Reading swaps in a minibinder against a TetR-family regulator

The surface this binder covers is a stretch of helices and adjoining loops on a TetR-family transcriptional regulator from Enterobacterales. Its side chains are largely nonpolar, with charged ones scattered among them, and the 63-residue binder lays two helices across it. Every structure and outcome here is computed, and nothing about binding has been measured.

The target: MKLKSRQQENSEQTRLALLEAGQYLFVNQCYYDVSIDEISRYARVTKGAFYHHFSNKKALLRECYLLQVKHAVQKLDEVPTYDDKWQELTALFSLCVDHIYQCKNELIPLQEVISVLGWKEWEEIDANILIPRIQHCVDILFAEKTDLCLFTGYCGEFNLWFYYSYCYQSKK

The starting binder: PDPKKVVKAFRALLRLVRFGVNFDDGDGGHPPFDPDDVDKIKDRFDDVVDEIRDDFRDDPPPP

Predicted structure:
Amino acid sequence: MKLKSRQQENSEQTRLALLEAGQYLFVNQCYYDVSIDEISRYARVTKGAFYHHFSNKKALLRECYLLQVKHAVQKLDEVPTYDDKWQELTALFSLCVDHIYQCKNELIPLQEVISVLGWKEWEEIDANILIPRIQHCVDILFAEKTDLCLFTGYCGEFNLWFYYSYCYQSKK
Amino acid sequence: PDPKKVVKAFRALLRLVRFGVNFDDGDGGHPPFDPDDVDKIKDRFDDVVDEIRDDFRDDPPPP
């Protein structure tokens, strides 16, 4: 049984309707041609209701893009575990590429996302959500060839020299 | 071998796909991004992985 008030339930429905409107409209029109009036009309809410949930159109775009990236990363959980982590990396890449191609008409154009959010914010979103899954596989592969003591991670080129020497020994 | 090269290649090639699916060259000498382009980018990532993997196995002793 829900413990939320009727007002809380209506507010959550309004937020979801706005996100759905943004995902549709930002895909099908240039960002700058989409108005808050149009978003509100598509979601069947008032402009007051829009501003209750999002400070501006950019805030809505950001949340729409975040959902797109999260859904893409959730698809990576469909990649089976491989004994050979190099093959797992290839499978992850293939799935990412296939997902983007199959959903191209449902994804906000990357050019618009970068234009609106800026390069730095866009890179941070990708780095925080997408890259950790890939980095995990790379870290496992790298750890198989490295003594933990030699790979403390804080002495740049000096640690690379110890890492190189250790990997040579391990090849025997 | 540099594990950062794998992450960089992954990101760079994925960006090519993300940009490619949004480009429309209506009158141009550039064809639309199609399934063959997708396969070529997948093959390129496989090649990058294989090259890094082979270098990792075949590194010579230090001088």

Swaps are always in the binder, and any residue numbered above 63 is the target's. Each mutant is made from and compared with the template, the best design so far, which at first is the starting binder.

How would you characterise the impact of F19L on the bound state? Its predicted stability is about the same, so the template stays. Leucine, like Phe19, rests on the target's Leu110 from the first helix, suggesting that this contact needs no ring. As the binder shifts, its Phe56 reaches Trp86 and its Arg15 loses a salt bridge to Glu123.

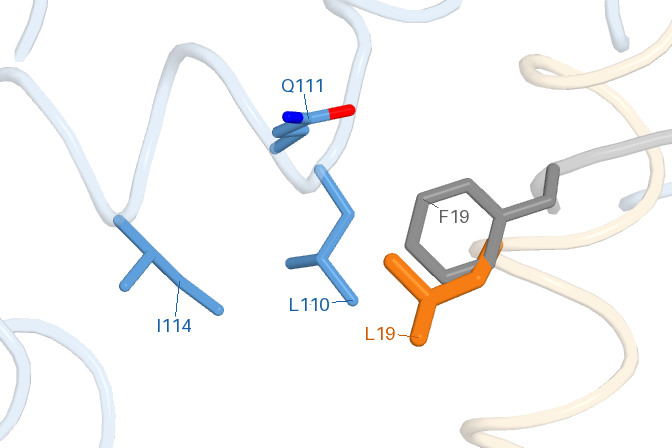
F19L beside the target's Leu110, Gln111 and Ile114, with the old side chain gray, the new one orange and target residues blue. These views use one predicted model apiece and draw its polar contacts as dashes; the text goes by what most predictions agree on, which may be fewer bonds.

Is P3K/R18H/F19L tolerated without loss of affinity? No, predicted affinity falls. Lys3 adds a salt bridge to the target's Asp139, and Leu19 gains contacts around Gln111. His18 still touches Ile100 and Leu110, but lacks Arg18's hydrogen bond to Tyr65 and salt bridge to Asp126. Losing those is a plausible cause, though neither P3K nor R18H is tried alone.

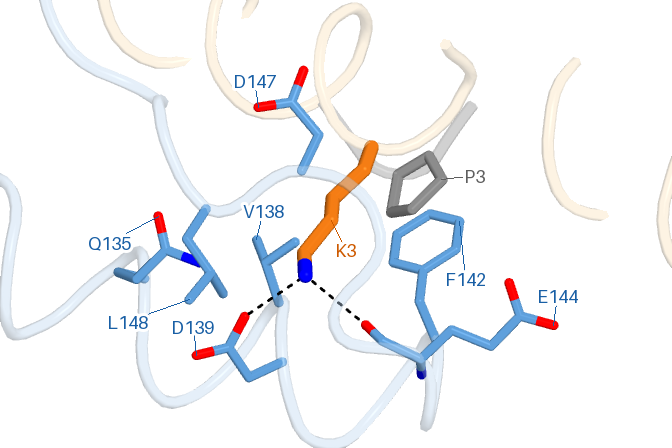
P3K near the target's Val138, Asp139 and Phe142.

So if I introduce V6A/K42Y/P61V, does binding go down? Yes, it is predicted to drop sharply, and the mutant cannot be placed reliably. In the template, Val6 touches the target's Val138, Lys42 bonds to Ser94 and Asp98, and Pro61 has no lasting partner. Alanine offers less surface and tyrosine no positive charge, but their shares of the loss are unknown.

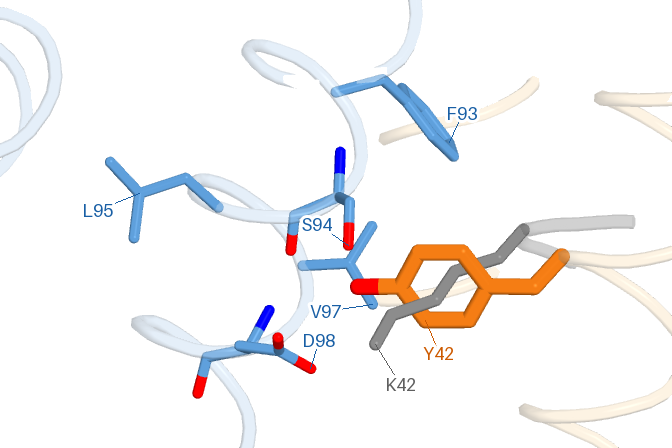
K42Y overlaid on the template's pose, near the target's Ser94, Val97 and Asp98.

What would you expect from V21F? Expect much weaker binding, by this prediction. Val21, late in the first helix, nestles against the target's Ile100, Tyr101 and Lys104. In the shifted complex, phenylalanine holds no consistent contact at all. The ring is probably too bulky for the spot.

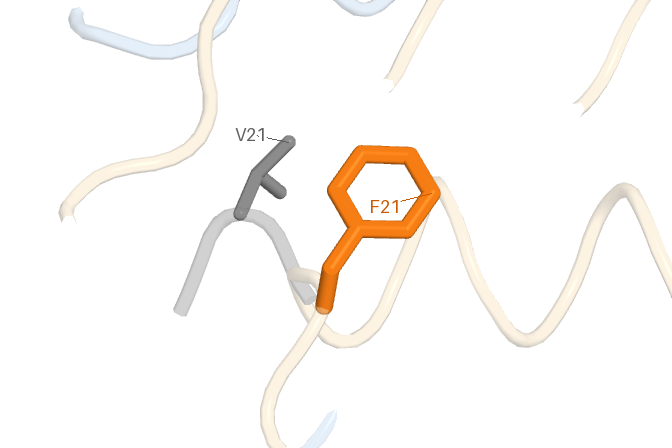
V21F, with no target residue close enough to be drawn.

Does F10Y/V21Y/V38Y help or harm binding? It harms predicted binding severely, leaving no trustworthy pose. The template's Phe10 sits among the target's Leu92, Phe93, Cys96 and Ile134, while Val21 and Val38 both touch Tyr101. A hydroxyl in nonpolar surroundings could be costly, as could two rings replacing valines, and this mutant cannot separate them.

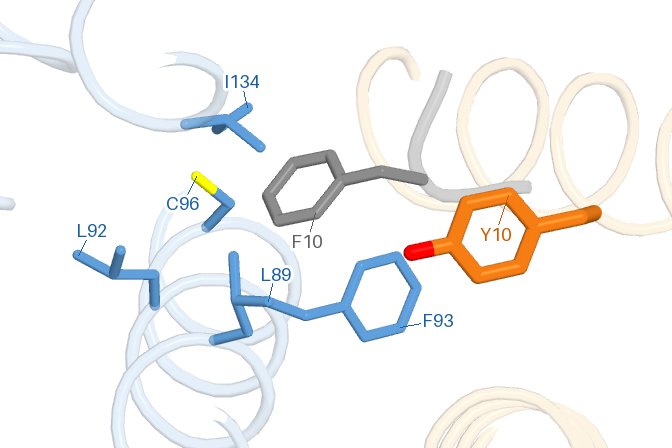
F10Y overlaid on the template's pose, among the target's Leu92, Phe93, Cys96 and Ile134.

What does I41E/F56Y/P61K do to the bound state? The modelled complex is strongly destabilised, with no dependable placement. In the template's second helix, Ile41 leans on the target's Phe93 and Phe56 on Lys145, while Pro61 lies in the tail. Putting a carboxylate against an aromatic face is the likeliest problem, but that swap is never isolated.

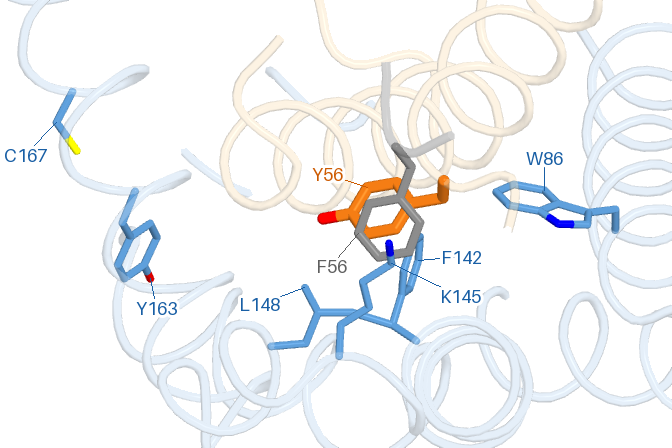
F56Y near the target's Trp86, Phe142 and Lys145.

Is K42T tolerated without loss of affinity? No, computed affinity declines. From the second helix, Lys42 lies along the target's Val97, hydrogen-bonds to Ser94 and pairs with Asp98. Short, neutral threonine only grazes Phe93, Ser94 and Val97. Lysine's reach and charge both seem useful here.

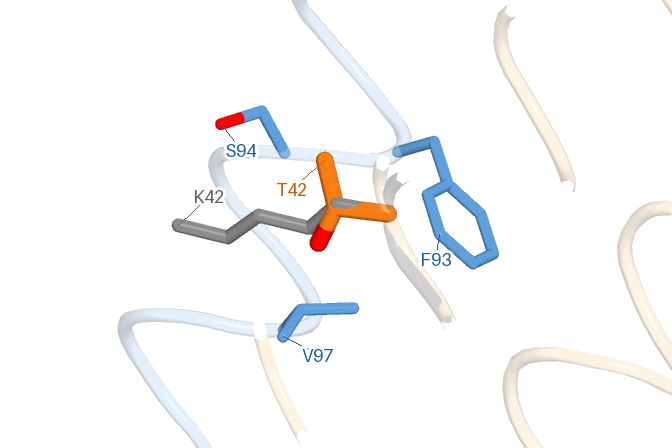
K42T beside the target's Phe93, Ser94 and Val97.

If I introduce F10Q/L14Y/R57Y, does binding go down? Yes, steeply in the prediction, and no convincing arrangement emerges. The template's Phe10 and Leu14, a helical turn apart, share the target's Phe93 and Cys96, whereas Arg57 has no regular partner. Two polar groups entering that greasy patch may explain the result, though no one swap can be blamed.

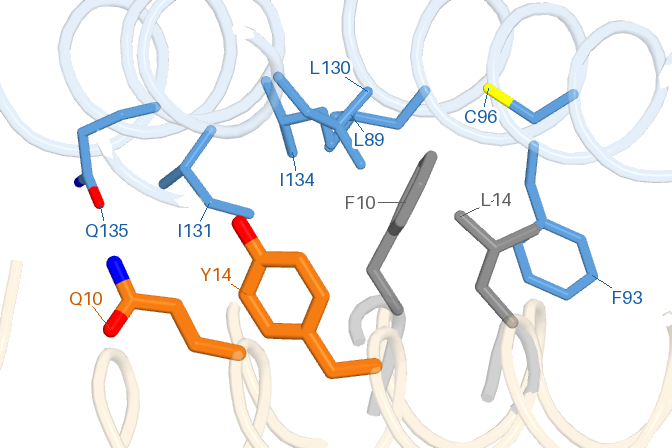
L14Y and F10Q overlaid on the template's pose, near the target's Phe93, Cys96 and Ile134.

What would you expect from P61A? Expect roughly unchanged binding in the model. Neither proline nor alanine keeps hold of the target from this tail position, so there is apparently little to lose. The template stays.

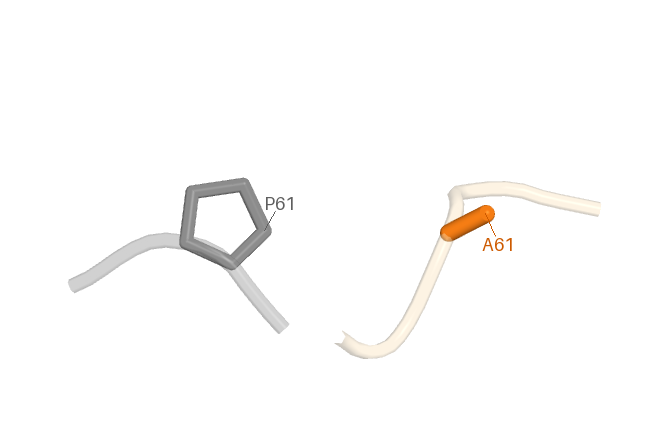
P61A, with no target residue near enough to appear.

Does P60I help or harm binding? Neither, really, as predicted. Pro60 in the tail has no stable contact, while isoleucine reaches the target's Lys145 and Leu148. The added contact brings no clear benefit, perhaps because the tail is mobile, and the swap is not kept.

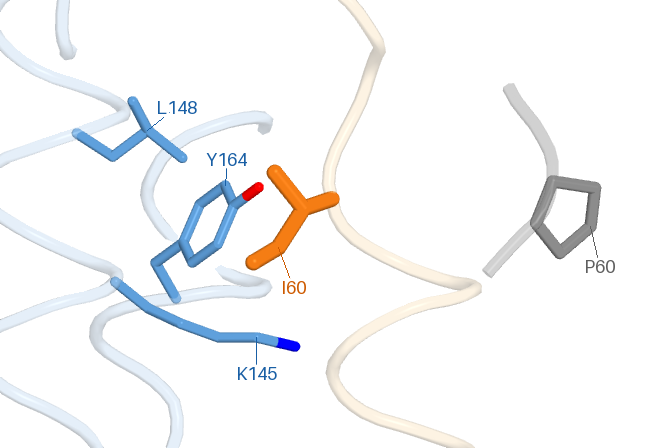
P60I near the target's Lys145, Leu148 and Tyr164.

How does V21E affect the bound state? It is predicted to be destabilised. Glutamate still touches the target's Lys104, but forms no salt bridge and gives up valine's contacts with Ile100 and Tyr101. Taken with V21F, this suggests that position 21 needs to be both compact and nonpolar.

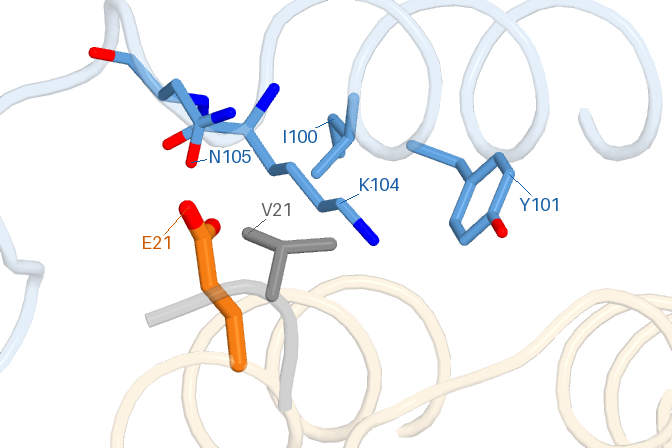
V21E beside the target's Ile100, Tyr101 and Lys104.

Is V7T/F10A/F45L tolerated without loss of affinity? No, the predicted loss is large, and the pose becomes uncertain. The template's Val7 only brushes the target, but Phe10 and Phe45 meet its Phe93 from separate helices. Removing both rings probably hollows out the interface, although the three swaps are judged together.

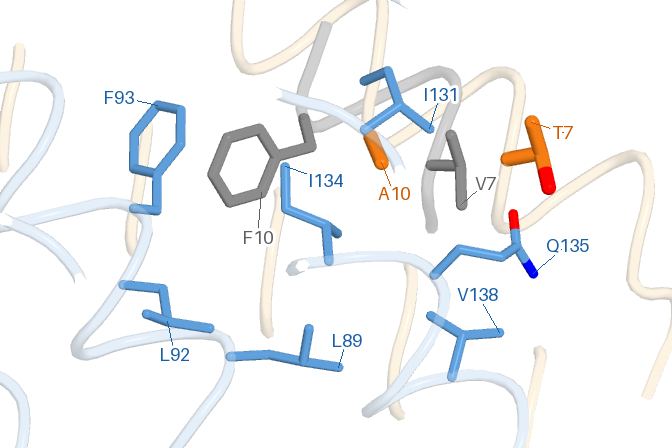
F10A and V7T overlaid on the template's pose, near the target's Phe93, Ile134 and Val138.

So if I introduce R53V, does binding go down? Yes, modelled binding drops. Late in the second helix, Arg53 lies against the target's Trp86 and forms a salt bridge with Asp84. Valine retains only the tryptophan contact, which points to the charge pair as the useful feature.

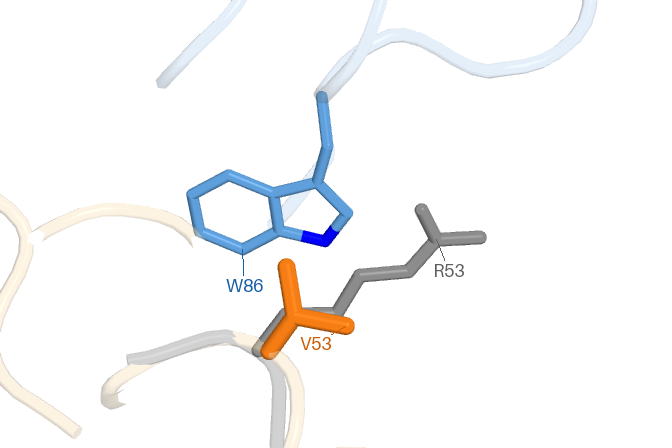
R53V beside the target's Trp86.

What would you expect from F10L? Expect weaker predicted binding. Leucine leaves Phe10's pocket of Leu92, Phe93, Cys96 and Ile134 and touches the target's Leu89 and Phe151 instead. The binder shifts, gaining some contacts but parting Val21 from Tyr101, and Val38 and Lys42 from Val97. Being nonpolar seems insufficient here, and the ring's size and shape probably help seat both helices.

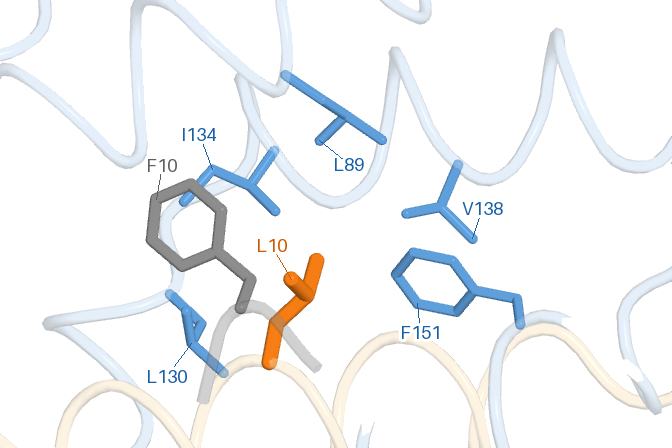
F10L near the target's Leu89, Ile134 and Phe151.

Does V6L help or harm binding? It helps, according to the prediction, and this mutant becomes the template. Early in the first helix, Val6 touches the target's Val138, while the longer leucine also reaches Leu89 and Phe142, apparently filling spare nonpolar space. As the pose adjusts, the binder's Phe10 gains Leu89, Val7 gains Gln135 and Phe23 gains Ser170.

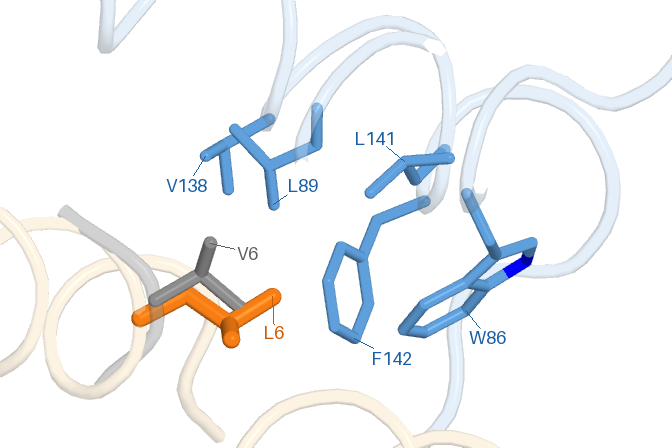
V6L among the target's Leu89, Val138 and Phe142.

How would you characterise the impact of R15T/D34T/V38L on the bound state? It is predicted to be stabilised, so all three swaps join V6L in the template. Thr15 keeps the target's Trp122 but loses arginine's salt bridge to Glu123. In the loop, Asp34 skims Tyr101, whereas Thr34 has no persistent contact. Leu38 meets Val97 and Tyr101, as valine does. Among other small changes, the binder's Asn22 gains a hydrogen bond to the backbone of Lys104. These contacts do not clearly explain the gain, and no single swap can claim it.

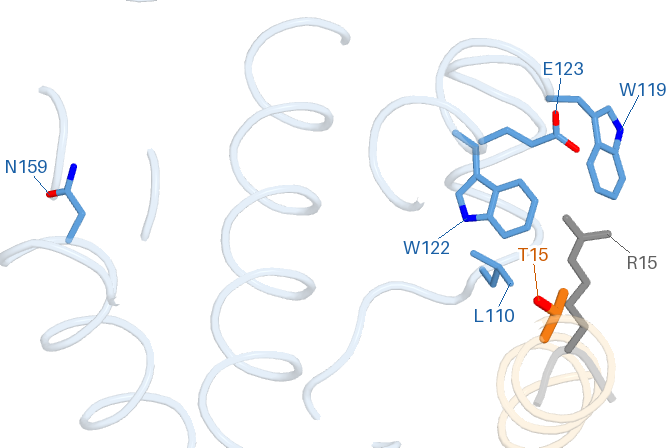
R15T near the target's Trp119, Trp122 and Glu123.

The best design overall carries V6L/R15T/D34T/V38L, and is predicted to bind far better than the starting binder, with a confidently modelled interface.

Its sequence: PDPKKLVKAFRALLTLVRFGVNFDDGDGGHPPFTPDDLDKIKDRFDDVVDEIRDDFRDDPPPP

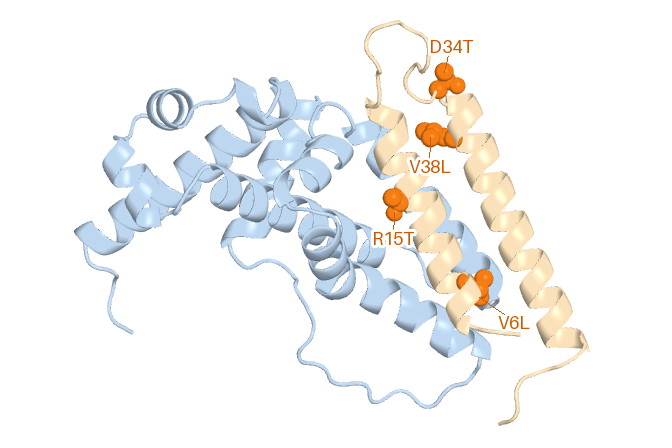
The whole final complex, with the target pale blue, the binder pale orange and side chains that differ from the start as orange spheres.

The predictions favor a binder that covers the target's nonpolar strip with well-fitted side chains: leucine at position 6 against Leu89, Val138 and Phe142, phenylalanine at 10 beside Phe93, and compact valine at 21 against Ile100 and Tyr101. The binder's Leu14, Leu38, Ile41 and Phe45 complete that surface, though none is tested alone. Around it, they favor long, positive side chains, with Lys42 facing the target's Asp98, Arg53 facing Asp84 and, less certainly, Arg18 facing Asp126. Binder position 19 accepts leucine, tail positions 60 and 61 seem to matter little, and the salt bridge from position 15 appears dispensable. The predictions argue against shrinking Phe10, putting a ring or a negative charge at 21, and trading Lys42 or Arg53 for something short and neutral.